A tyrosine on one of the target's strands stood out at this site, with two heavy-chain isoleucines against it and acidic residues close by along the same strand. The target was a predicted Fe-Mo cluster-binding protein of the NifX family from an unclassified Butyrivibrio, and the binder was an antibody Fv.

Target: MKYQVALASYSGENIDLHFGRCVKFLIAEITDNANWEYVDEIDTGLACNGGCDHENIEAVAEKISHCKYALSARIGPGAARILLSKGIKALEIENEIDQAIEKLMIYDRARSDRAVVENT

Starting Fv: VH: QVQLQQSGPRLVRPSQTLSLTCAISGDSISGERLRWSWIRQSPSRGLEWLGRTRYHNSWSNDYAVSVKSRITVNPDTSRNQFTLQLNSVTPEDTALYYCARSIIGRKKISYYFDYWGQGTLVTVSS VL: QSALTQPASVSGSPGQSITISCTGTSSNIGLGDNVSWYQQHPDKAPKVLLYEVSKRASGVSSRFSGSKSGNTASLTISGLQAEDQADYHCSSLDYGFLPVFGGGTKLTVL

Co-folded model of the target and the binder:
Amino acid sequence: MKYQVALASYSGENIDLHFGRCVKFLIAEITDNANWEYVDEIDTGLACNGGCDHENIEAVAEKISHCKYALSARIGPGAARILLSKGIKALEIENEIDQAIEKLMIYDRARSDRAVVENT
Amino acid sequence: QVQLQQSGPRLVRPSQTLSLTCAISGDSISGERLRWSWIRQSPSRGLEWLGRTRYHNSWSNDYAVSVKSRITVNPDTSRNQFTLQLNSVTPEDTALYYCARSIIGRKKISYYFDYWGQGTLVTVSS
Amino acid sequence: QSALTQPASVSGSPGQSITISCTGTSSNIGLGDNVSWYQQHPDKAPKVLLYEVSKRASGVSSRFSGSKSGNTASLTISGLQAEDQADYHCSSLDYGFLPVFGGGTKLTVL
Repeated sequence: MKYQVALASYSGENIDLHFGRCVKFLIAEITDNANWEYVDEIDTGLACNGGCDHENIEAVAEKISHCKYALSARIGPGAARILLSKGIKALEIENEIDQAIEKLMIYDRARSDRAVVENT
Repeated sequence: QVQLQQSGPRLVRPSQTLSLTCAISGDSISGERLRWSWIRQSPSRGLEWLGRTRYHNSWSNDYAVSVKSRITVNPDTSRNQFTLQLNSVTPEDTALYYCARSIIGRKKISYYFDYWGQGTLVTVSS
Repeated sequence: QSALTQPASVSGSPGQSITISCTGTSSNIGLGDNVSWYQQHPDKAPKVLLYEVSKRASGVSSRFSGSKSGNTASLTISGLQAEDQADYHCSSLDYGFLPVFGGGTKLTVL
């Protein structure tokens, strides 16, 4: 089982950017909720340039639409809803990237377990 | 045993397009986390990274701001090679051109150039 | 006009230690641990010595070491030998994770 996550990082060390201020997302691939590796970086442009409008947020979401998750230090509820409409779950995690991904793996495992219980 | 072998013309006229090819052996151009770059060197500017191509689900390129309006880097998977095209050249584009491989770190964002082509001196003059 | 500043030349005698500096900004060297160093002999392509500030590439002597503090990275060559006479280039990632280079340093072994 593999999925990808977009990381809002200025430093490449921490999740340290607001979603709207990130111009290039780092892409990590998670395997079996046990291992992860960097696989790409994607130029998205700003979602918030003078203002956070729906069209800019959708443009960013389209470019990372293959990601199951997007991690940022902060994200507004409107942007989070637009990401979710594209199948991207936004999470606010301000931490070192490796620790943030470990927290994500725990979250994803619990989310998948809840989905299984609800369908049975 | 990765080798990068360069080819292309060594003399180009001003306003024309500089074209170079880098053939890869011992590796696949579409390999995971690999980046394929063009870098040039001149006495006045030293080493200057120009651009790269990379594959992850599809091909993507990144270019230095200084040449972004004039440069194209094209992968060719069938021949396991990639090309540089630099449009509208001037004498300031005279340089020793290298192709090079780099790898994105598995758990760290870092790039270093571990394999280099032999270099091609391109002169732009009339 | 290089993104990273290196001294144009450095010299040392056999057996000495020398240090080559590479100064950038908070948007490149100061941002993360992504500095690399290359050795280039005359008429040869550059060859990677160090990456991620201080990690040695395969086959590189332990006489080569690297560090950084703030916006300045350093390459140190201990036990200087005649074959160390070469040009040395530093590189980092600028904001946006694009490679940038220093202007190069000519090391002369006297």

Every structure and binding effect here was computed, and none was measured. Binder residues carry VH or VL, numbered sequentially along each chain, and unprefixed residues are the target's. Each variant was built on and compared with the reference, the best design up to that point.

## Variant 1: VH 54

When VH R54W was applied, predicted binding strengthened. In CDR-H2, the arginine had formed a salt bridge with D40, packed against E41 and hydrogen-bonded to its backbone. Tryptophan made just a hydrogen bond to D40. VH R35 also lost its bridges to D40 and E41, while VL F97 gained contact with E41. Possibly a large neutral donor fitted better than another arginine alongside VH R35 and VH R52. This became the reference.

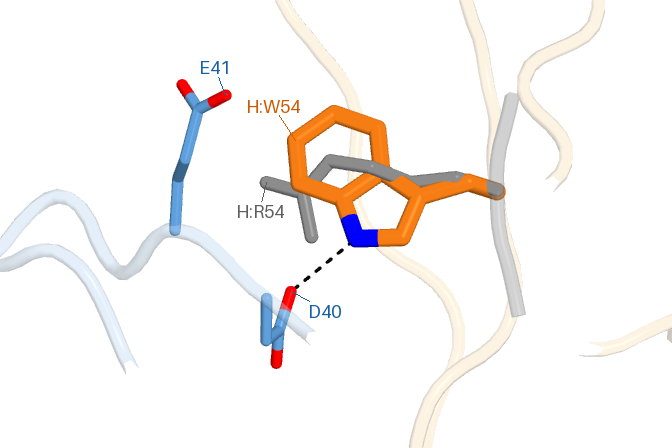
VH R54W beside D40 and E41, with the old side chain gray, the new one orange and target residues blue. The close-ups each come from a single predicted structure, whose polar contacts are dashed; the text follows the consensus of the predictions, so the two can differ.

## Variant 2: H2, H3 and L3

The variant with VH R52Y, VH W54M, VH R106S and VL G96D showed far poorer predicted binding and was dropped. It could not be placed reliably, so only the old contacts offered clues. The swaps removed arginines paired with E41 and E37, along with the tryptophan bonded to D40, and added an acid against an already acidic surface.

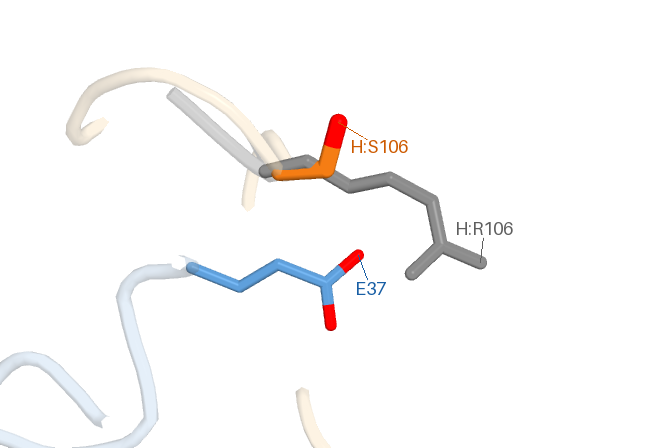
VH R106S near E37, with the variant overlaid on the reference pose.

## Variant 3: the heavy loops and L3

With VH R33T, VH H56F, VH R106Y and VL L98I, computed affinity was on par with the reference, which stayed. VH F56 still lay against V39 and D40, but only packed on Q4 where histidine had hydrogen-bonded. VH Y106 lost the E37 salt bridge and the backbone pairing with Y38, and the other two positions were peripheral. VH K107 lost its bond to the W36 backbone, though a bridge gained between VH K108 and E13 may have compensated.

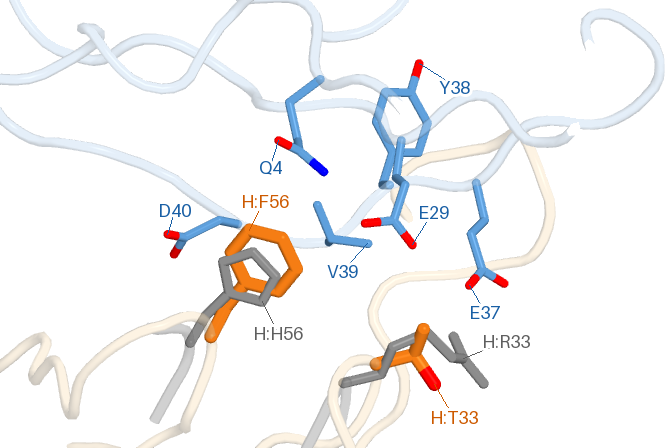
VH H56F and VH R33T with Q4 and the stretch from E37 to D40.

## Variant 4: H1, H3 and L3

If VH R35N, VH K108R, VL Y95R and VL F97I went in together, binding was expected to fall sharply, so none was kept. No dependable pose emerged. Both VH positions had only grazed the target, whereas VL Y95 had rested on Y10 and VL F97 on G12, L26 and E41. Losing both CDR-L3 rings was a plausible cause, though not an isolated one.

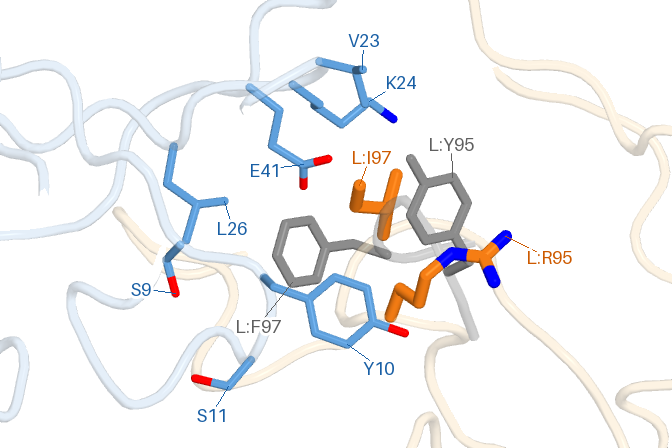
VL F97I and VL Y95R near Y10, V23, L26 and E41, superimposed on the reference pose.

## Variant 5: three arginines and VL 97

The variant carrying VH R33K, VH R52Y, VH R106G and VL F97Y seemed, as modelled, to bind far less strongly than the reference and was discarded. Its placement was uncertain. As in variant 2, the arginines paired with E41 and E37 were gone. VL Y97 also brought a hydroxyl to a ring that had packed on G12 and L26, where burying a polar group could be costly.

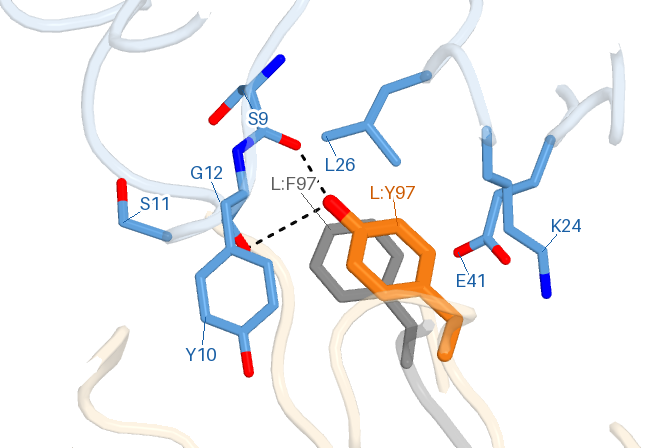
VL F97Y among Y10, G12, L26 and E41.

## Variant 6: the heavy loops and L1

When VH R35L, VH R52S, VH K108W and VL G32Y were applied, predicted binding weakened greatly, and the reference stood. There was no trustworthy pose to inspect. Three positive charges disappeared opposite an acidic site, including the VH R52 partner of E41. Large rings also replaced residues that had only brushed Y38 and E13, so either charge or crowding could have contributed.

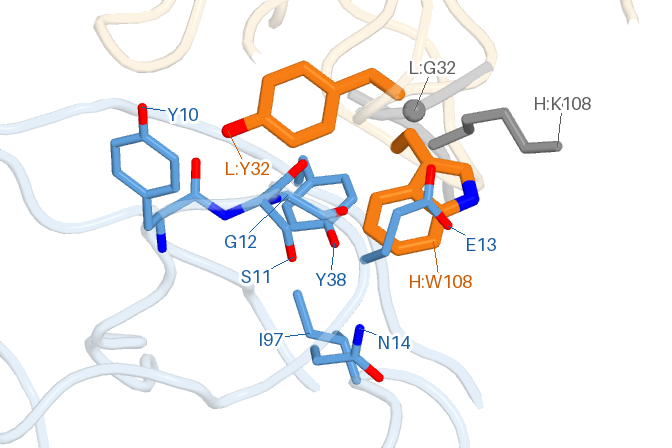
VL G32Y and VH K108W near E13, Y38 and I97, laid over the reference pose.

## Variant 7: H3 and L1

The variant with VH I104L, VH K107R, VH I109V and VL D33N showed better predicted binding. VH L104 reached beyond Y38 to V39 and D40, perhaps because leucine branches farther from the backbone. VH R107 retained the N35 and W36 contacts, and VH V109 those with L26 and Y38. VL N33 removed a negative charge near E13, which gained a salt bridge from VH K108. Broader packing and reduced repulsion were both plausible explanations. All four swaps entered the reference.

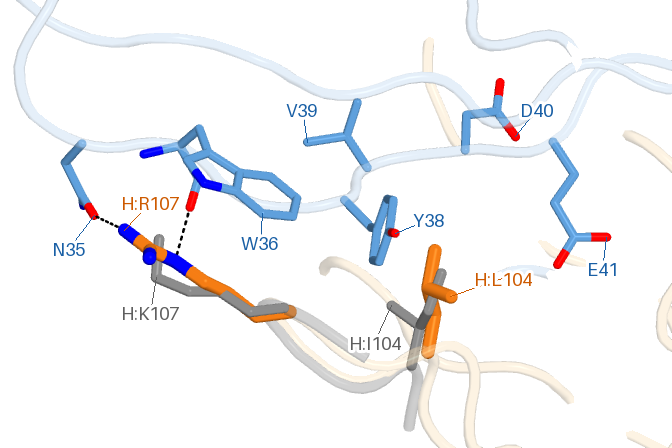
VH K107R and VH I104L along N35, W36 and Y38 to E41.

## Variant 8: H1, H2 and L3

With VH E32S, VH W54S, VH H56R and VL Y95R, computed affinity declined steeply, and the swaps were dropped. VH R56 bridged to D40 but left V39, while neither serine held a steady contact, so the tryptophan's bond to D40 was gone. VL R95 kept Y10 but lost V23. VH R33 also parted from E37, and VL F97 from E41. The new salt bridge apparently could not cover these losses.

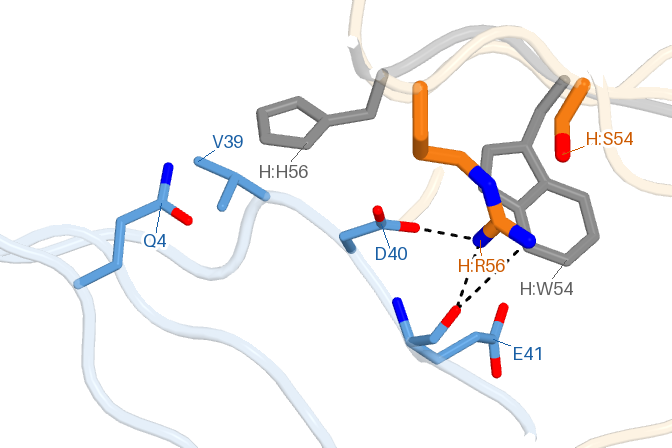
VH H56R and VH W54S with Q4, V39, D40 and E41.

## Variant 9: H1, H2, L1 and L3

If VH E32D, VH S58K, VL L31A and VL G96P were combined, binding was predicted to go up. VL P96 kept glycine's backbone hydrogen bond to K24 and added packing on V23 and K24, while VL Y95 reached L17. Proline may have both filled space and stiffened CDR-L3, although it was not tested alone. VL A31 kept Y10 but lost S11, and neither new VH residue touched the target consistently. This became the reference.

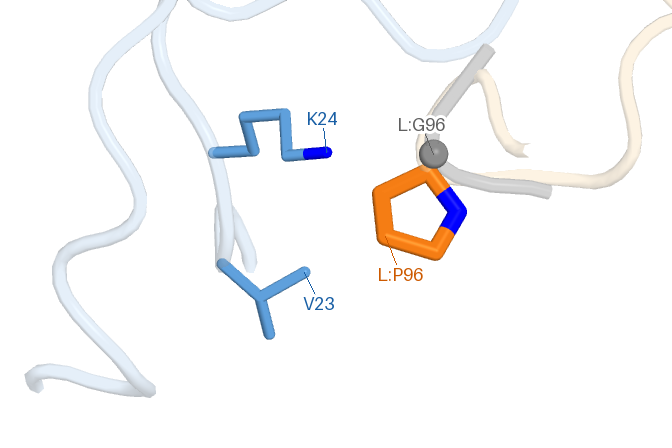
VL G96P beside V23 and K24.

## Variant 10: H2, H3, L1 and L3

The variant with VH W54R, VH V109I, VL A31L and VL P96L appeared in the prediction to bind far less strongly, leaving the reference in place. The first three swaps restored starting residues and most of their contacts, including the D40 salt bridge. VL L96 kept V23 and the backbone bond but stopped packing on K24, and VL Y95 lost L17 and V23. Undoing variant 1 and loosening CDR-L3 may both have hurt.

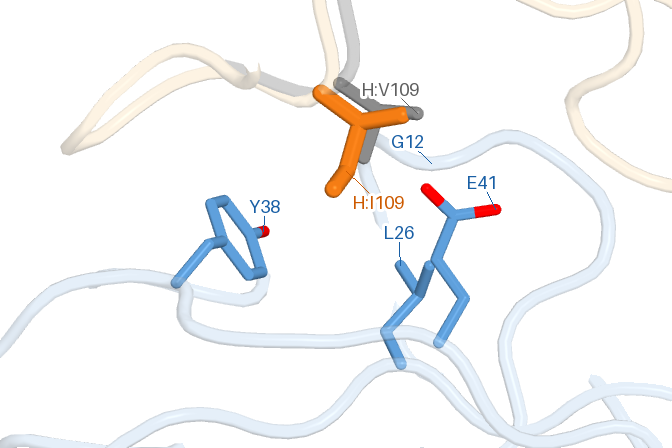
VH V109I with G12, L26, Y38 and E41.

## Variant 11: H2 and H3

When VH H56K, VH L104K, VH R107S and VH K108F were applied, modelled binding weakened, so none carried forward. VH F108 traded the E13 bridge for packing on L7, W36, Y38 and I97. VH K104 held only Y38, VH S107 lost W36 and D98, and VH K56 paired with E37 as VH R106 let go of it. Despite new bridges elsewhere to D40 and E41, the thinner packing along the strand probably outweighed the gains.

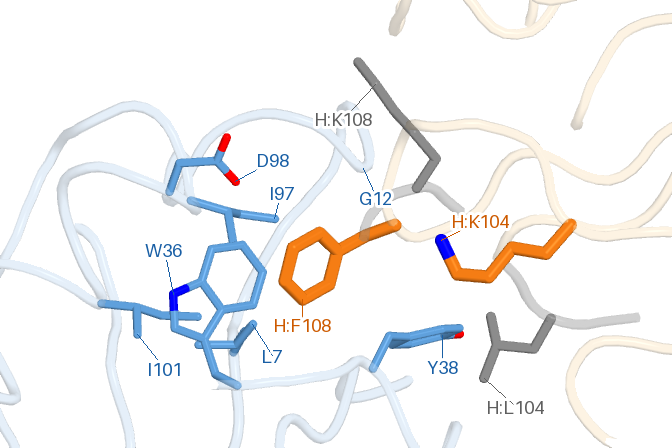
VH K108F and VH L104K near L7, W36, Y38 and I97.

## Variant 12: VH 111

The VH Y111K variant showed essentially unchanged predicted binding and was not adopted. This CDR-H3 tyrosine had hydrogen-bonded to E41 and packed against it, and lysine substituted a salt bridge. VH R35 also bridged to E41, while VL F97 lost contact with it. Charge pairing carries a desolvation cost, which may explain why the exchange came out even.

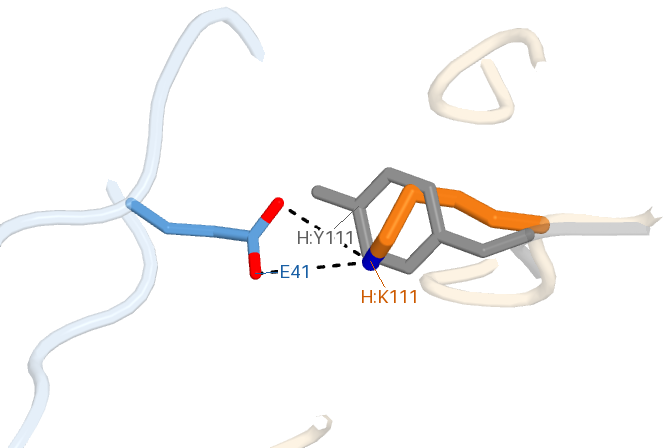
VH Y111K next to E41.

## Variant 13: H1, H3 and L3

With VH R35H, VH L104F, VH Y111V and VL P96E, computed affinity fell far below that of the reference, which was retained. VH F104 extended its packing to E41, but VH V111 no longer reached that residue and VH H35 made no lasting contact. VL E96 lost the packing on K24 without forming a salt bridge to it. VL Y95 also lost L17 and its bond to the V23 backbone, again suggesting a disturbed CDR-L3.

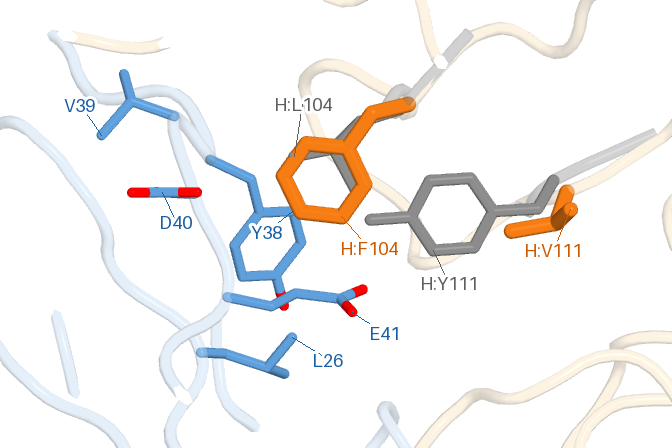
VH L104F and VH Y111V with L26 and Y38 to E41.

## Variant 14: H2, H3 and L3

If VH W54S, VH K108R, VH Y111F and VL P96L were introduced, binding was expected to drop a long way, and the set was discarded. Serine lost the hydrogen bond to D40, arginine the E13 bridge, and phenylalanine, lacking a hydroxyl, the hold on E41. VL L96 preserved proline's contacts, yet VL Y95 again lost L17 and the V23 backbone bond. Several losses probably added up.

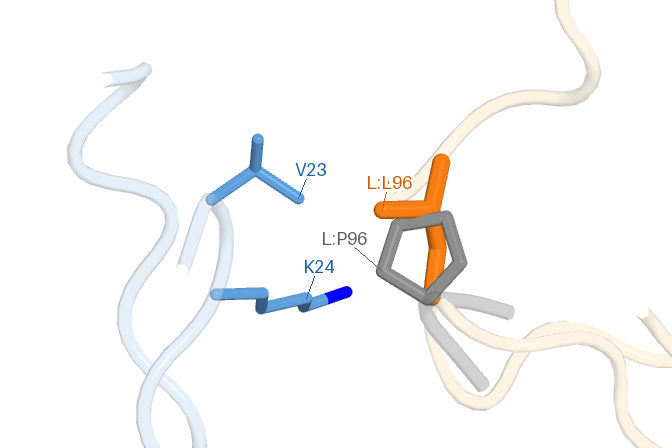
VL P96L beside V23 and K24.

## Variant 15: VH 104

As modelled, the VH L104M variant seemed to bind about as strongly as the reference, so leucine stayed. Methionine kept Y38 and D40 and exchanged V39 for E41. VH R33 gained a bond to the Y38 backbone, and VH V109 touched G12. Another hydrophobic side chain of similar size apparently covered this strand equally well.

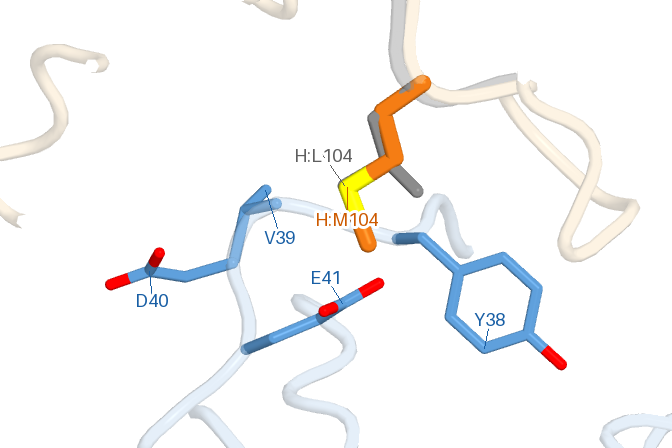
VH L104M against Y38, V39, D40 and E41.

## Variant 16: H1, H2 and L1

When VH R33W, VH H56L, VL S27W and VL N33R were applied, predicted binding weakened, and the reference remained. VH W33 bonded to the Y38 backbone, VL W27 lay on Y10, and VL R33 exchanged a bond to E13 for contacts with Y10 and S11. VH L56 kept its packing but lost histidine's bond to the V39 backbone. Given the gains, the contacts did not readily explain the decline.

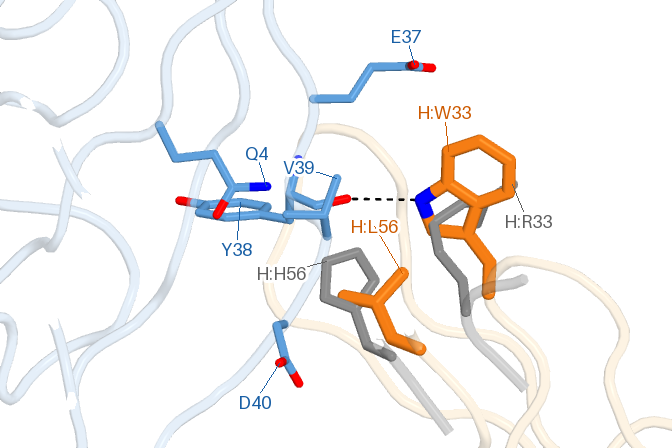
VH H56L and VH R33W with Q4 and E37 to D40.

## Variant 17: VH 107

The computed affinity of VH R107M was level with the reference, and arginine was kept. Methionine still packed on W36 but gave up the hydrogen bond to its backbone and the D98 salt bridge, with small packing shifts elsewhere. A long side chain lying against W36 may have mattered more than the charge at its tip.

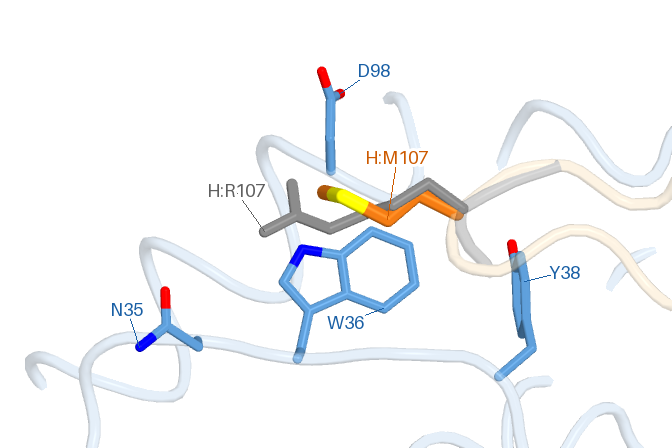
VH R107M with N35, W36, Y38 and D98.

## What this target wanted

The best design was variant 9, predicted to bind far better than the start and with a confidently modelled interface. Its VH carried E32D, R54W, S58K, I104L, K107R and I109V, and its VL carried L31A, D33N and G96P.

Final Fv: VH: QVQLQQSGPRLVRPSQTLSLTCAISGDSISGDRLRWSWIRQSPSRGLEWLGRTWYHNKWSNDYAVSVKSRITVNPDTSRNQFTLQLNSVTPEDTALYYCARSILGRRKVSYYFDYWGQGTLVTVSS VL: QSALTQPASVSGSPGQSITISCTGTSSNIGAGNNVSWYQQHPDKAPKVLLYEVSKRASGVSSRFSGSKSGNTASLTISGLQAEDQADYHCSSLDYPFLPVFGGGTKLTVL

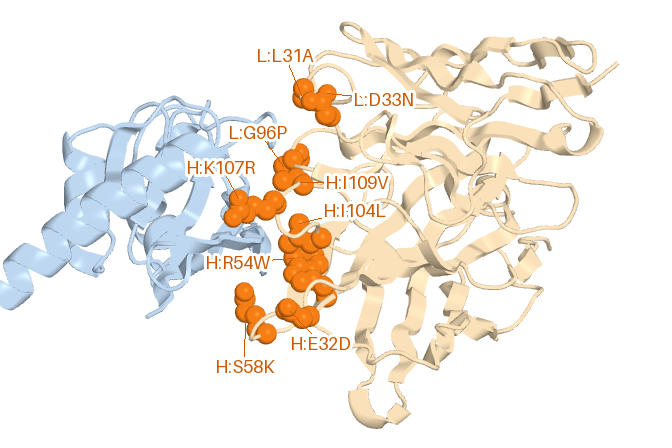
The final complex, with the target pale blue, the binder pale orange and side chains changed from the start as orange spheres.

The predictions favored packing along the W36 to E41 strand, supported by selected polar contacts. That meant leucine or methionine at VH 104, a long side chain at VH 107, and a branched aliphatic at VH 109 against L26 and Y38. Beside D40, tryptophan beat arginine at VH 54, the only gain traced to a single swap. E41 was held by VH R52 and a donor at VH 111, either tyrosine or lysine, while VH K108 paired with E13 near a neutral VL 33.

On the light chain, they favored the aromatic, proline, aromatic run at VL 95 to 97, covering Y10, G12, L17, V23, K24 and L26. Every variant that replaced either aromatic, that proline or VH R52 fared far worse, though always alongside other swaps, so those are the positions to be wariest of changing. The predictions also argued against serine at VH 54, and against assuming that extra salt bridges or bulky rings would repay lost packing and hydrogen bonds.